Side-chain requirements for a minibinder against the PRC barrel domain of RimM

The surface covered by the binder lies on the PRC barrel domain of ribosome maturation factor RimM from Chlorobium luteolum. It consists of strands and their adjoining loops, with nonpolar side chains in the middle and charged ones around them. The binder, a 77-residue miniprotein, meets it with its second and third helices. Every structure and binding effect described here comes from computation rather than measurement.

Target sequence: DDRAWLHELEGMKVLGAGRKEVGVLKEVLSMPAHEVYEIISGGRSVLVPAIEEFVEEISLEGRYIHVPRFDEF

Starting binder sequence: MSEEERRERVLRKIREVEEEAREFFARAEARGMSEREKAIAEFFRELVEGASQRVRDPEEPLRVLRKMLAQIKRMMA

The predicted pose of the binder on its target:
């Protein structure tokens, strides 16, 4: 079921600095070595490495992904 | 164009992205990179390495690599 949760992430809101809403997760892009989050923010597509250095928290119950330094992408 | 020729052409393009990225990050390192920028560079290097080992369908990895490198260049400009 680990593969099923990736589709559950799509559409989740993305919170940036101060937990401010900055965008929505459009898609989880699966690459051979890593995953990349494609986030739509202000009509712009932003790619974020799906690793703990950049992704602080994923809350399925809260329906959000926290990327504290999103503004720097 | 045969499937083999198309695949080889795409793999060659991935190697071109690898070279472009290597040159960009070398220049960035000469200017000084933050720890965050170093993490991005390391992540991208691993992404390219994984994609270049893919033999079956490299086109989707190529699209992602190109988009991410363009974004990285804007972020670190």
């Amino acid at each position: 079921d680990d593969r099923a949760w990736l589709h559950e992430l799509e559409g989740m809101k993305v919170l940036g600095a101060g937990r401010k809403e900055v965008g929505v997760l459009k898609e989880v892009l699966s690459m051979p070595a890593h995953e990349v989050y494609e986030i739509i923010s202000g009509g712009r597509s932003v790619l974020v490495p799906a690793i703990e250095e950049f992704v602080e928290e994923i809350s399925l119950e809260g329906r959000y992904i926290h990327v504290p330094r999103f503004d720097e992408f | 164009m045969s499937e083999e020729e198309r695949r080889e052409r795409v793999l060659r393009k991935i190697r071109e992205v690898e070279e472009e990225a290597r040159e960009f990050f070398a220049r960035a390192e000469a200017r000084g990179m933050s720890e965050r920028e170093k993490a991005i560079a390391e992540f991208f290097r691993e992404l390219v390495e994984g994609a270049s080992q893919r033999v079956r369908d490299p086109e989707e990895p190529l699209r992602v690599l190109r988009k991410m490198l363009a974004q990285i260049k804007r972020m670190m400009a």

Initially, binder helix 2 runs from target P32 and H34 across to F54, while helix 3 crosses target M31, L47 and F73. Each step makes substitutions in the parent sequence, the best binder so far, and is compared with it. Both chains have a leucine at position 47, so these are distinguished by chain.

Step 1. E46->M leaves predicted binding about the same. In helix 2, the glutamate packs against target H34 and forms a hydrogen bond with it, whereas methionine keeps only the packing. That hydrogen bond appears dispensable, and the parent sequence is retained.

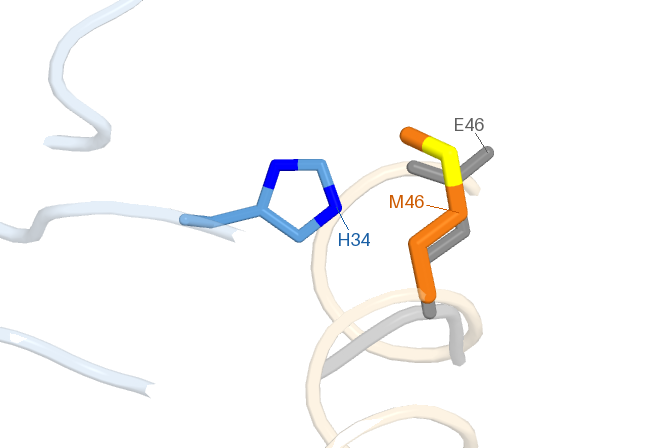
E46->M beside target H34, with the old side chain in gray, the new one in orange and the target in blue. Each close-up shows one of several predicted models, with close polar atoms joined by dashes; some don't hold up in repeat predictions, and the text doesn't count them.

Step 2. Together, F43->R and Q71->E are predicted to weaken binding greatly. In the parent, F43 of helix 2 rests on target H34, V36, P49 and I51, and Q71 of helix 3 forms a hydrogen bond to the backbone of target L47. The variant cannot be placed reliably on the target. Burying new charges could be costly at either site, but the two effects cannot be separated.

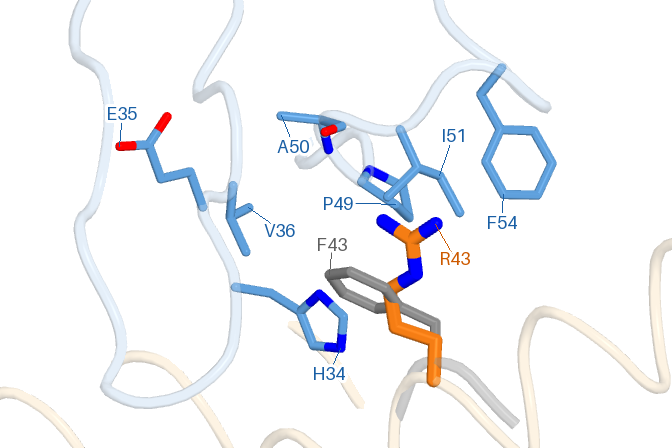
F43->R laid onto the earlier design's pose, near target H34, V36, P49 and I51.

Step 3. Computed binding goes down with E35->D and F43->H. Binder position 35 makes no lasting target contact in either form. Histidine 43 trades target H34, V36 and P49 for F54 and a hydrogen bond to E53, keeping I51, while binder E46 loses target H34. The likelier cause is that a smaller, more polar ring covers this largely nonpolar patch poorly.

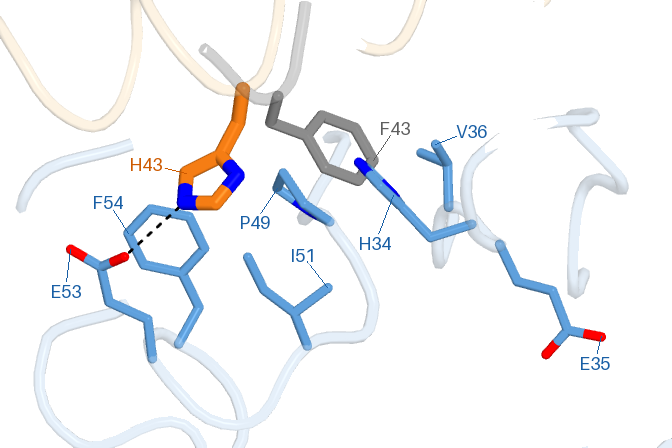
F43->H among target H34, V36, P49, I51, E53 and F54.

Step 4. Q71->L alone is predicted to weaken binding sharply, and no dependable complex is obtained. Leucine is close to glutamine in size but has no amide to pair with the backbone of target L47. The site seems to need a suitable polar partner for that backbone as well as packing.

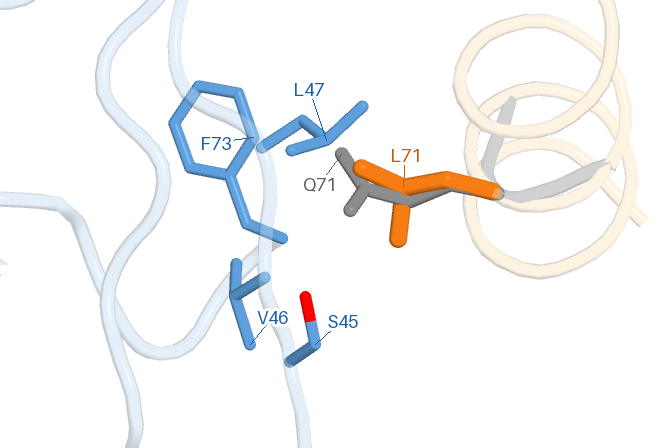
Q71->L laid onto the earlier design's pose, near target S45, V46 and L47.

Step 5. The pair E60->R and P61->A is predicted to strengthen binding, and the variant becomes the parent sequence. These helix 3 positions previously only grazed target L29 and M31. Arginine now forms a salt bridge with target E27 and a hydrogen bond to the S30 backbone, alanine packs on M31, and binder V64 gains contact with L29. Better charge pairing, closer packing or both may account for the gain.

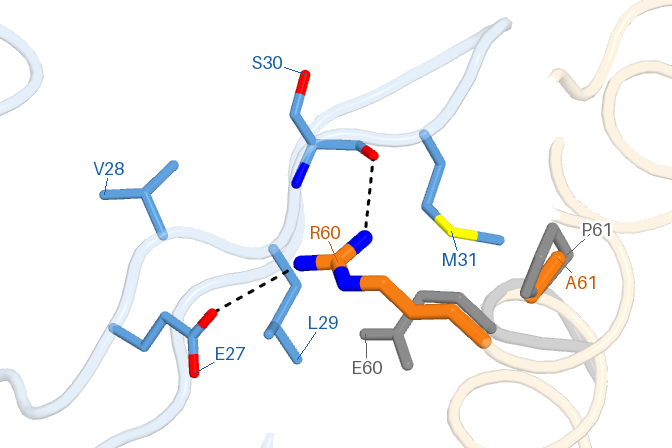
E60->R and P61->A beside target E27, L29, S30 and M31.

Step 6. With R54->M, computed binding goes down. Both side chains, at the end of helix 2, lie against target P32. Elsewhere, binder L47 loses target H34 and binder L65 loses target M31. A small shift of the helices is possible, but the local contact does not explain the result.

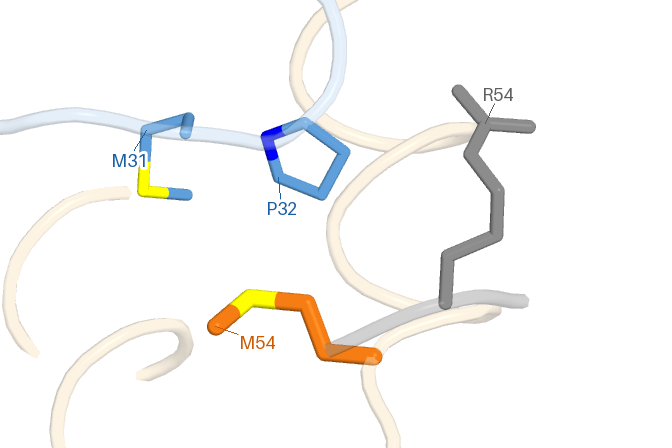
R54->M near target M31 and P32, with the old binder laid onto the new pose.

Step 7. L47->E is predicted to weaken binding severely. The binder's leucine, in helix 2, sits against target M31, H34 and V36. Glutamate keeps M31 but gives up V36, turning toward the backbone of A33 and H34 to form hydrogen bonds. Binder F43 and M68 also lose contact with target I51 and P49, respectively. The polar bonds apparently cannot repay the loss of nonpolar packing.

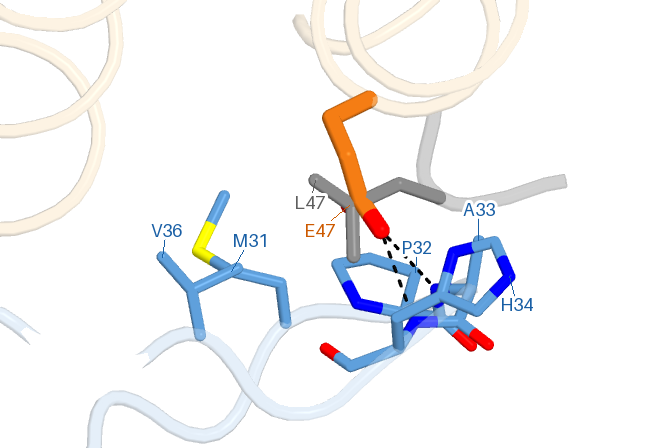
Binder L47->E among target M31, A33, H34 and V36.

Step 8. Computed binding goes up with M68->F, which is carried forward in the parent sequence. In helix 3, methionine touches target V36, L47 and P49, whereas phenylalanine keeps L47 and P49 without V36. The gain therefore brings no new partner. A broad, rigid ring may simply fit this nonpolar surface better than a flexible chain does.

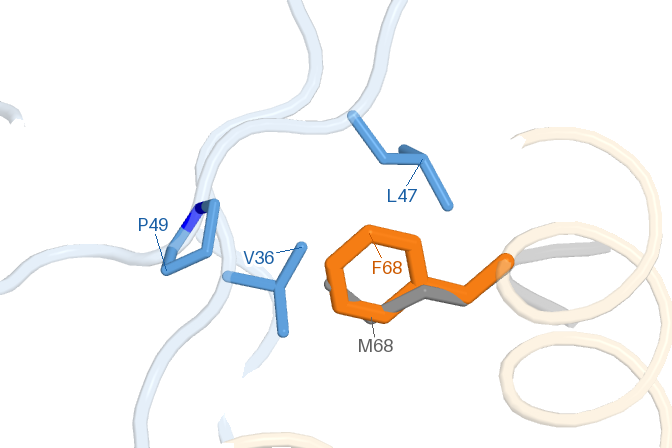
M68->F against target V36, L47 and P49.

Step 9. A large fall in computed binding follows R54->Q and F68->K, and the variant has no trustworthy placement. R54 only brushes target P32 in the parent, whereas F68 lies on target L47 and P49. Putting a charge on that nonpolar surface is the more plausible cause, although it is not tested alone.

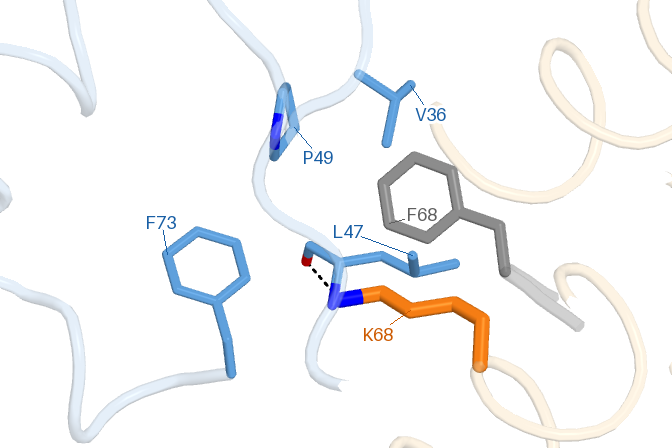
F68->K with target V36, L47, P49 and F73.

Step 10. K67->H has little effect on predicted binding, so the parent stands. The helix 3 lysine forms a salt bridge with target E38 and a hydrogen bond with S45, and packs on target S45 and L47. Histidine keeps the packing and bonds to the S45 backbone. The salt bridge disappears, as does that between binder R36 and target E72, suggesting that neither contributes much.

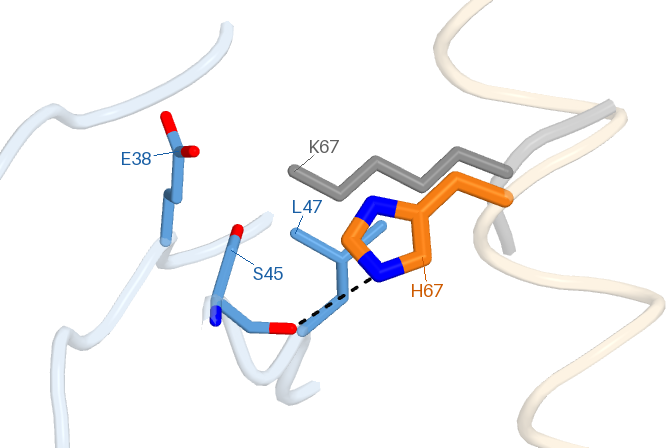
K67->H beside target E38, S45 and L47.

Step 11. Computed binding also holds roughly level with R54->E and K67->S, which are not adopted. Glutamate packs on target P32, while serine abandons target E38 and S45 and scarcely reaches target L47. Unless the two effects cancel, neither position requires a positive charge.

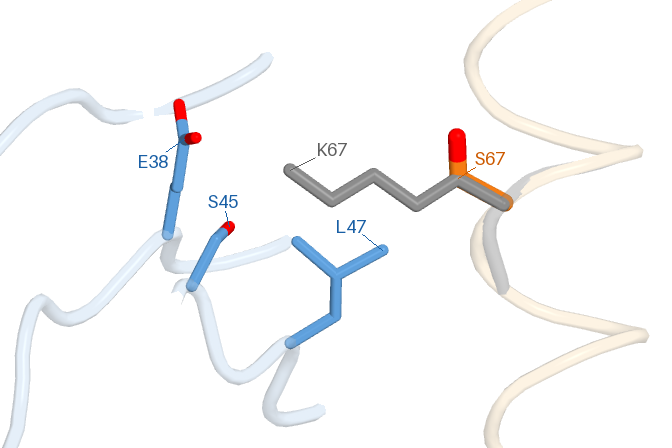
K67->S beside target E38, S45 and L47.

Step 12. L47->N with K67->Y is predicted to weaken binding greatly. Like glutamate in step 7, asparagine leaves target V36 and bonds to the backbone of A33 and H34. Tyrosine loses the E38 salt bridge but otherwise makes the contacts of the tolerated histidine. These parallels point to the loss of the binder's leucine as the probable cause.

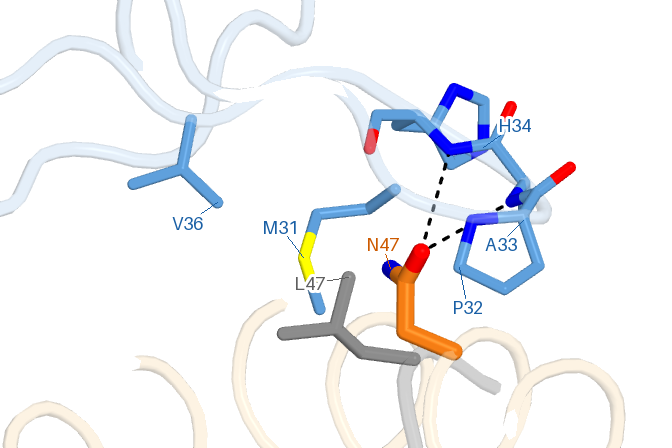
Binder L47->N among target M31, P32, A33, H34 and V36.

Step 13. I40->V makes no appreciable difference to predicted binding, and the parent is kept. Valine packs on target F54 as isoleucine does, and binder F68 gains contact with target V36. A slightly shorter branched side chain seems sufficient at this helix 2 position.

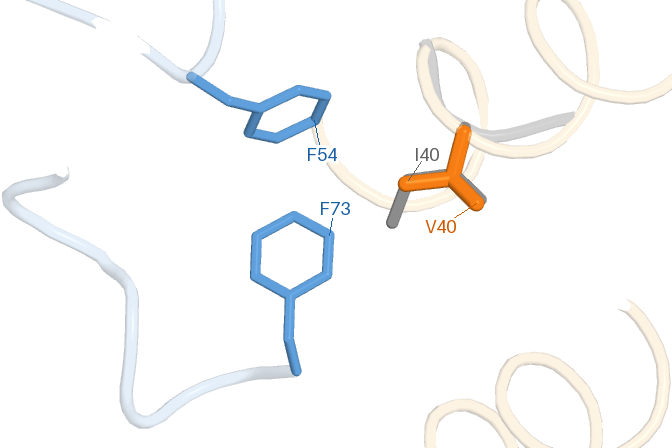
I40->V near target F54 and F73.

Step 14. M75->Y is predicted to weaken binding. Near the end of helix 3, methionine packs on target F73, whereas tyrosine lies against E72 instead. The larger, stiffer side chain may be unable to settle against F73, and so forfeits a nonpolar contact.

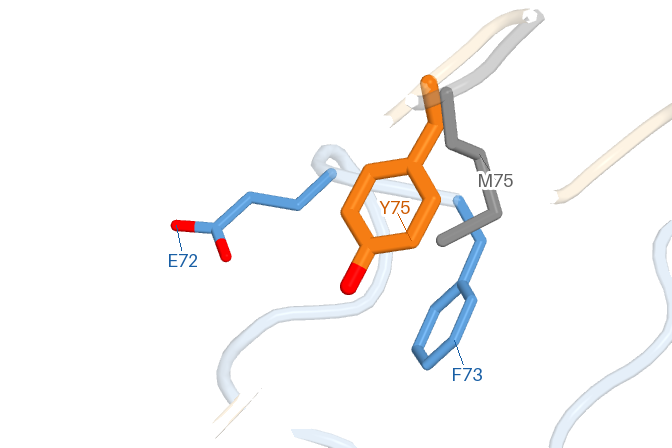
M75->Y beside target E72 and F73.

Step 15. Computed binding goes down steeply with F43->Y and A51->F, leaving the binder's position uncertain. Tyrosine adds a hydroxyl to the ring that rests on target H34, V36, P49 and I51. Phenylalanine adds bulk in helix 2 where alanine just reaches target M31 and P32. Either a buried hydroxyl or crowding could be responsible.

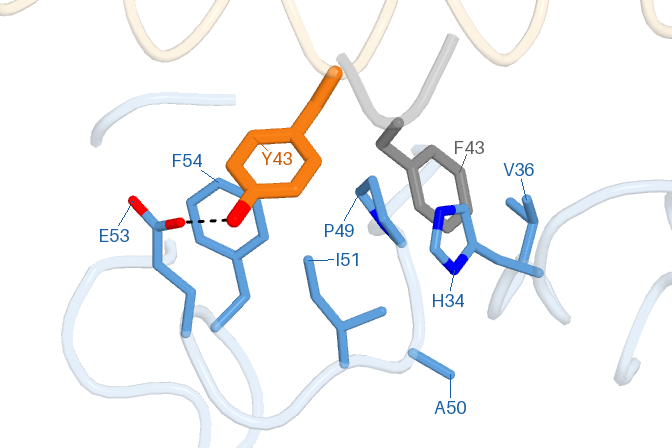
F43->Y with target H34, V36, P49 and I51.

Step 16. The combination of I40->F and F68->L is predicted to weaken binding. Phenylalanine 40 extends beyond target F54 to P49 and F73, while leucine 68 keeps target L47 but loses P49. Binder K67 also loses its salt bridge to target E38. The new ring may fail to make up for the old one, or may itself crowd the interface.

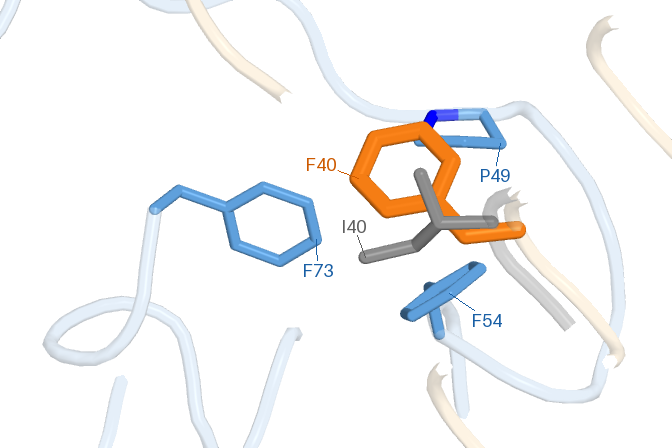
I40->F among target P49, F54 and F73.

Step 17. For A51->V with Q71->E, computed binding goes down markedly. Valine packs on target P32, and glutamate packs on target V46 and L47 while still bonding to the L47 backbone. Binder L65 loses target M31, and K67 loses target E38. A hydrogen bond at position 71 is thus no guarantee: the new charge may be unfavorable on this acidic target, or valine may displace the helices.

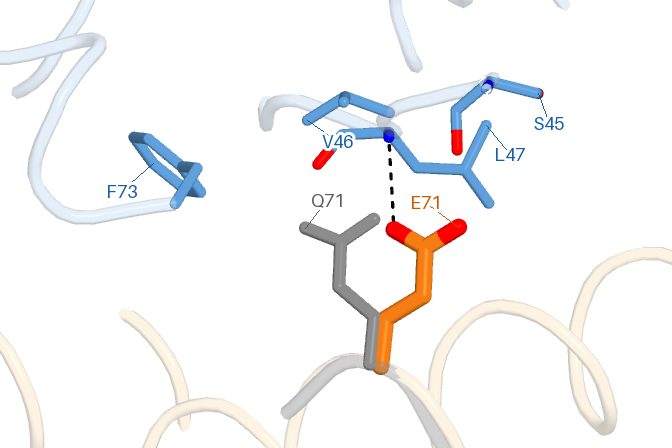
Q71->E beside target S45, V46 and L47.

Step 18. K67->Y and Q71->M together are predicted to weaken binding substantially. Methionine leaves target L47 for F73, and tyrosine moves from target E38 and S45 to V46, taking over the hydrogen bond to the target L47 backbone. In helix 2, F43 loses target V36, and binder L47 loses target H34 and V36. In light of step 4, removing the glutamine probably unseats the binder, though tyrosine may contribute.

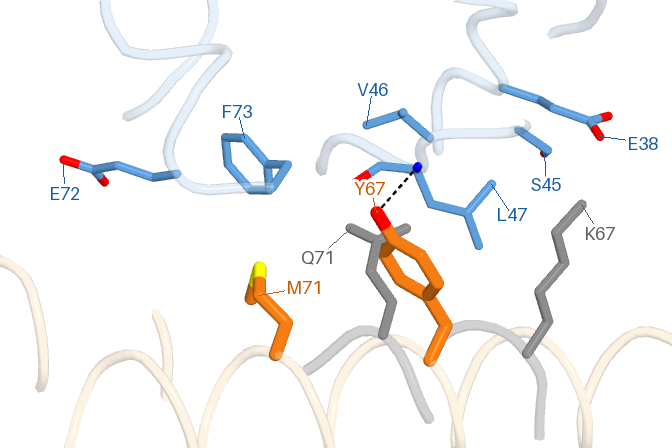
K67->Y and Q71->M near target E38, S45, V46, L47 and F73.

The best design overall is that of step 8, carrying E60->R, P61->A and M68->F. It is predicted to bind far more strongly than the starting binder, and its interface is modelled with confidence. The R60 contacts seen in step 5 are not among those of this final model, whereas the packing of A61 and V64 persists.

Final binder sequence: MSEEERRERVLRKIREVEEEAREFFARAEARGMSEREKAIAEFFRELVEGASQRVRDPERALRVLRKFLAQIKRMMA

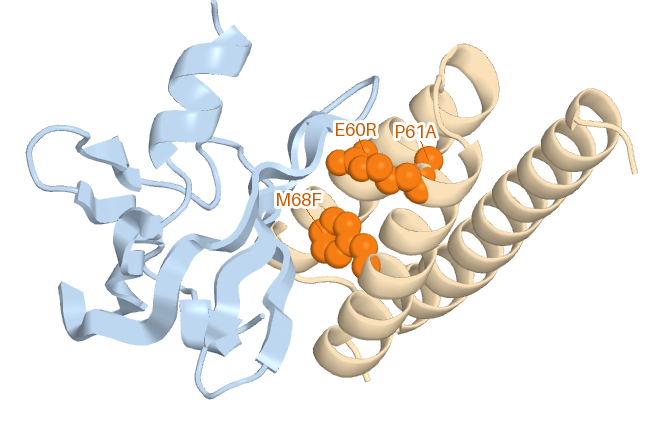
The final complex, with the target in pale blue, the binder in pale orange and side chains that differ from the start as orange spheres.

For this target, the predictions favor a nonpolar core supported by a neutral hydrogen-bonding side chain. The core has phenylalanine at binder position 43 over target H34, V36, P49 and I51, leucine at 47 against target M31 and V36, and phenylalanine at 68 on target L47 and P49. Glutamine at 71 pairs with the backbone of target L47, and every variant replacing it has much weaker computed binding.

Around this core, the predictions favor methionine over tyrosine at 75, isoleucine or valine at 40, and arginine with alanine at 60 and 61, judged as a pair. Positions 46 and 67 tolerate some variation, while 54 accepts glutamate, at least alongside serine 67, but fares worse with methionine. The main change to avoid is a charged or polar residue at 43, 47 or 68, even where it offers new hydrogen bonds. Enlarging A51 also warrants caution, although that evidence comes only from paired substitutions.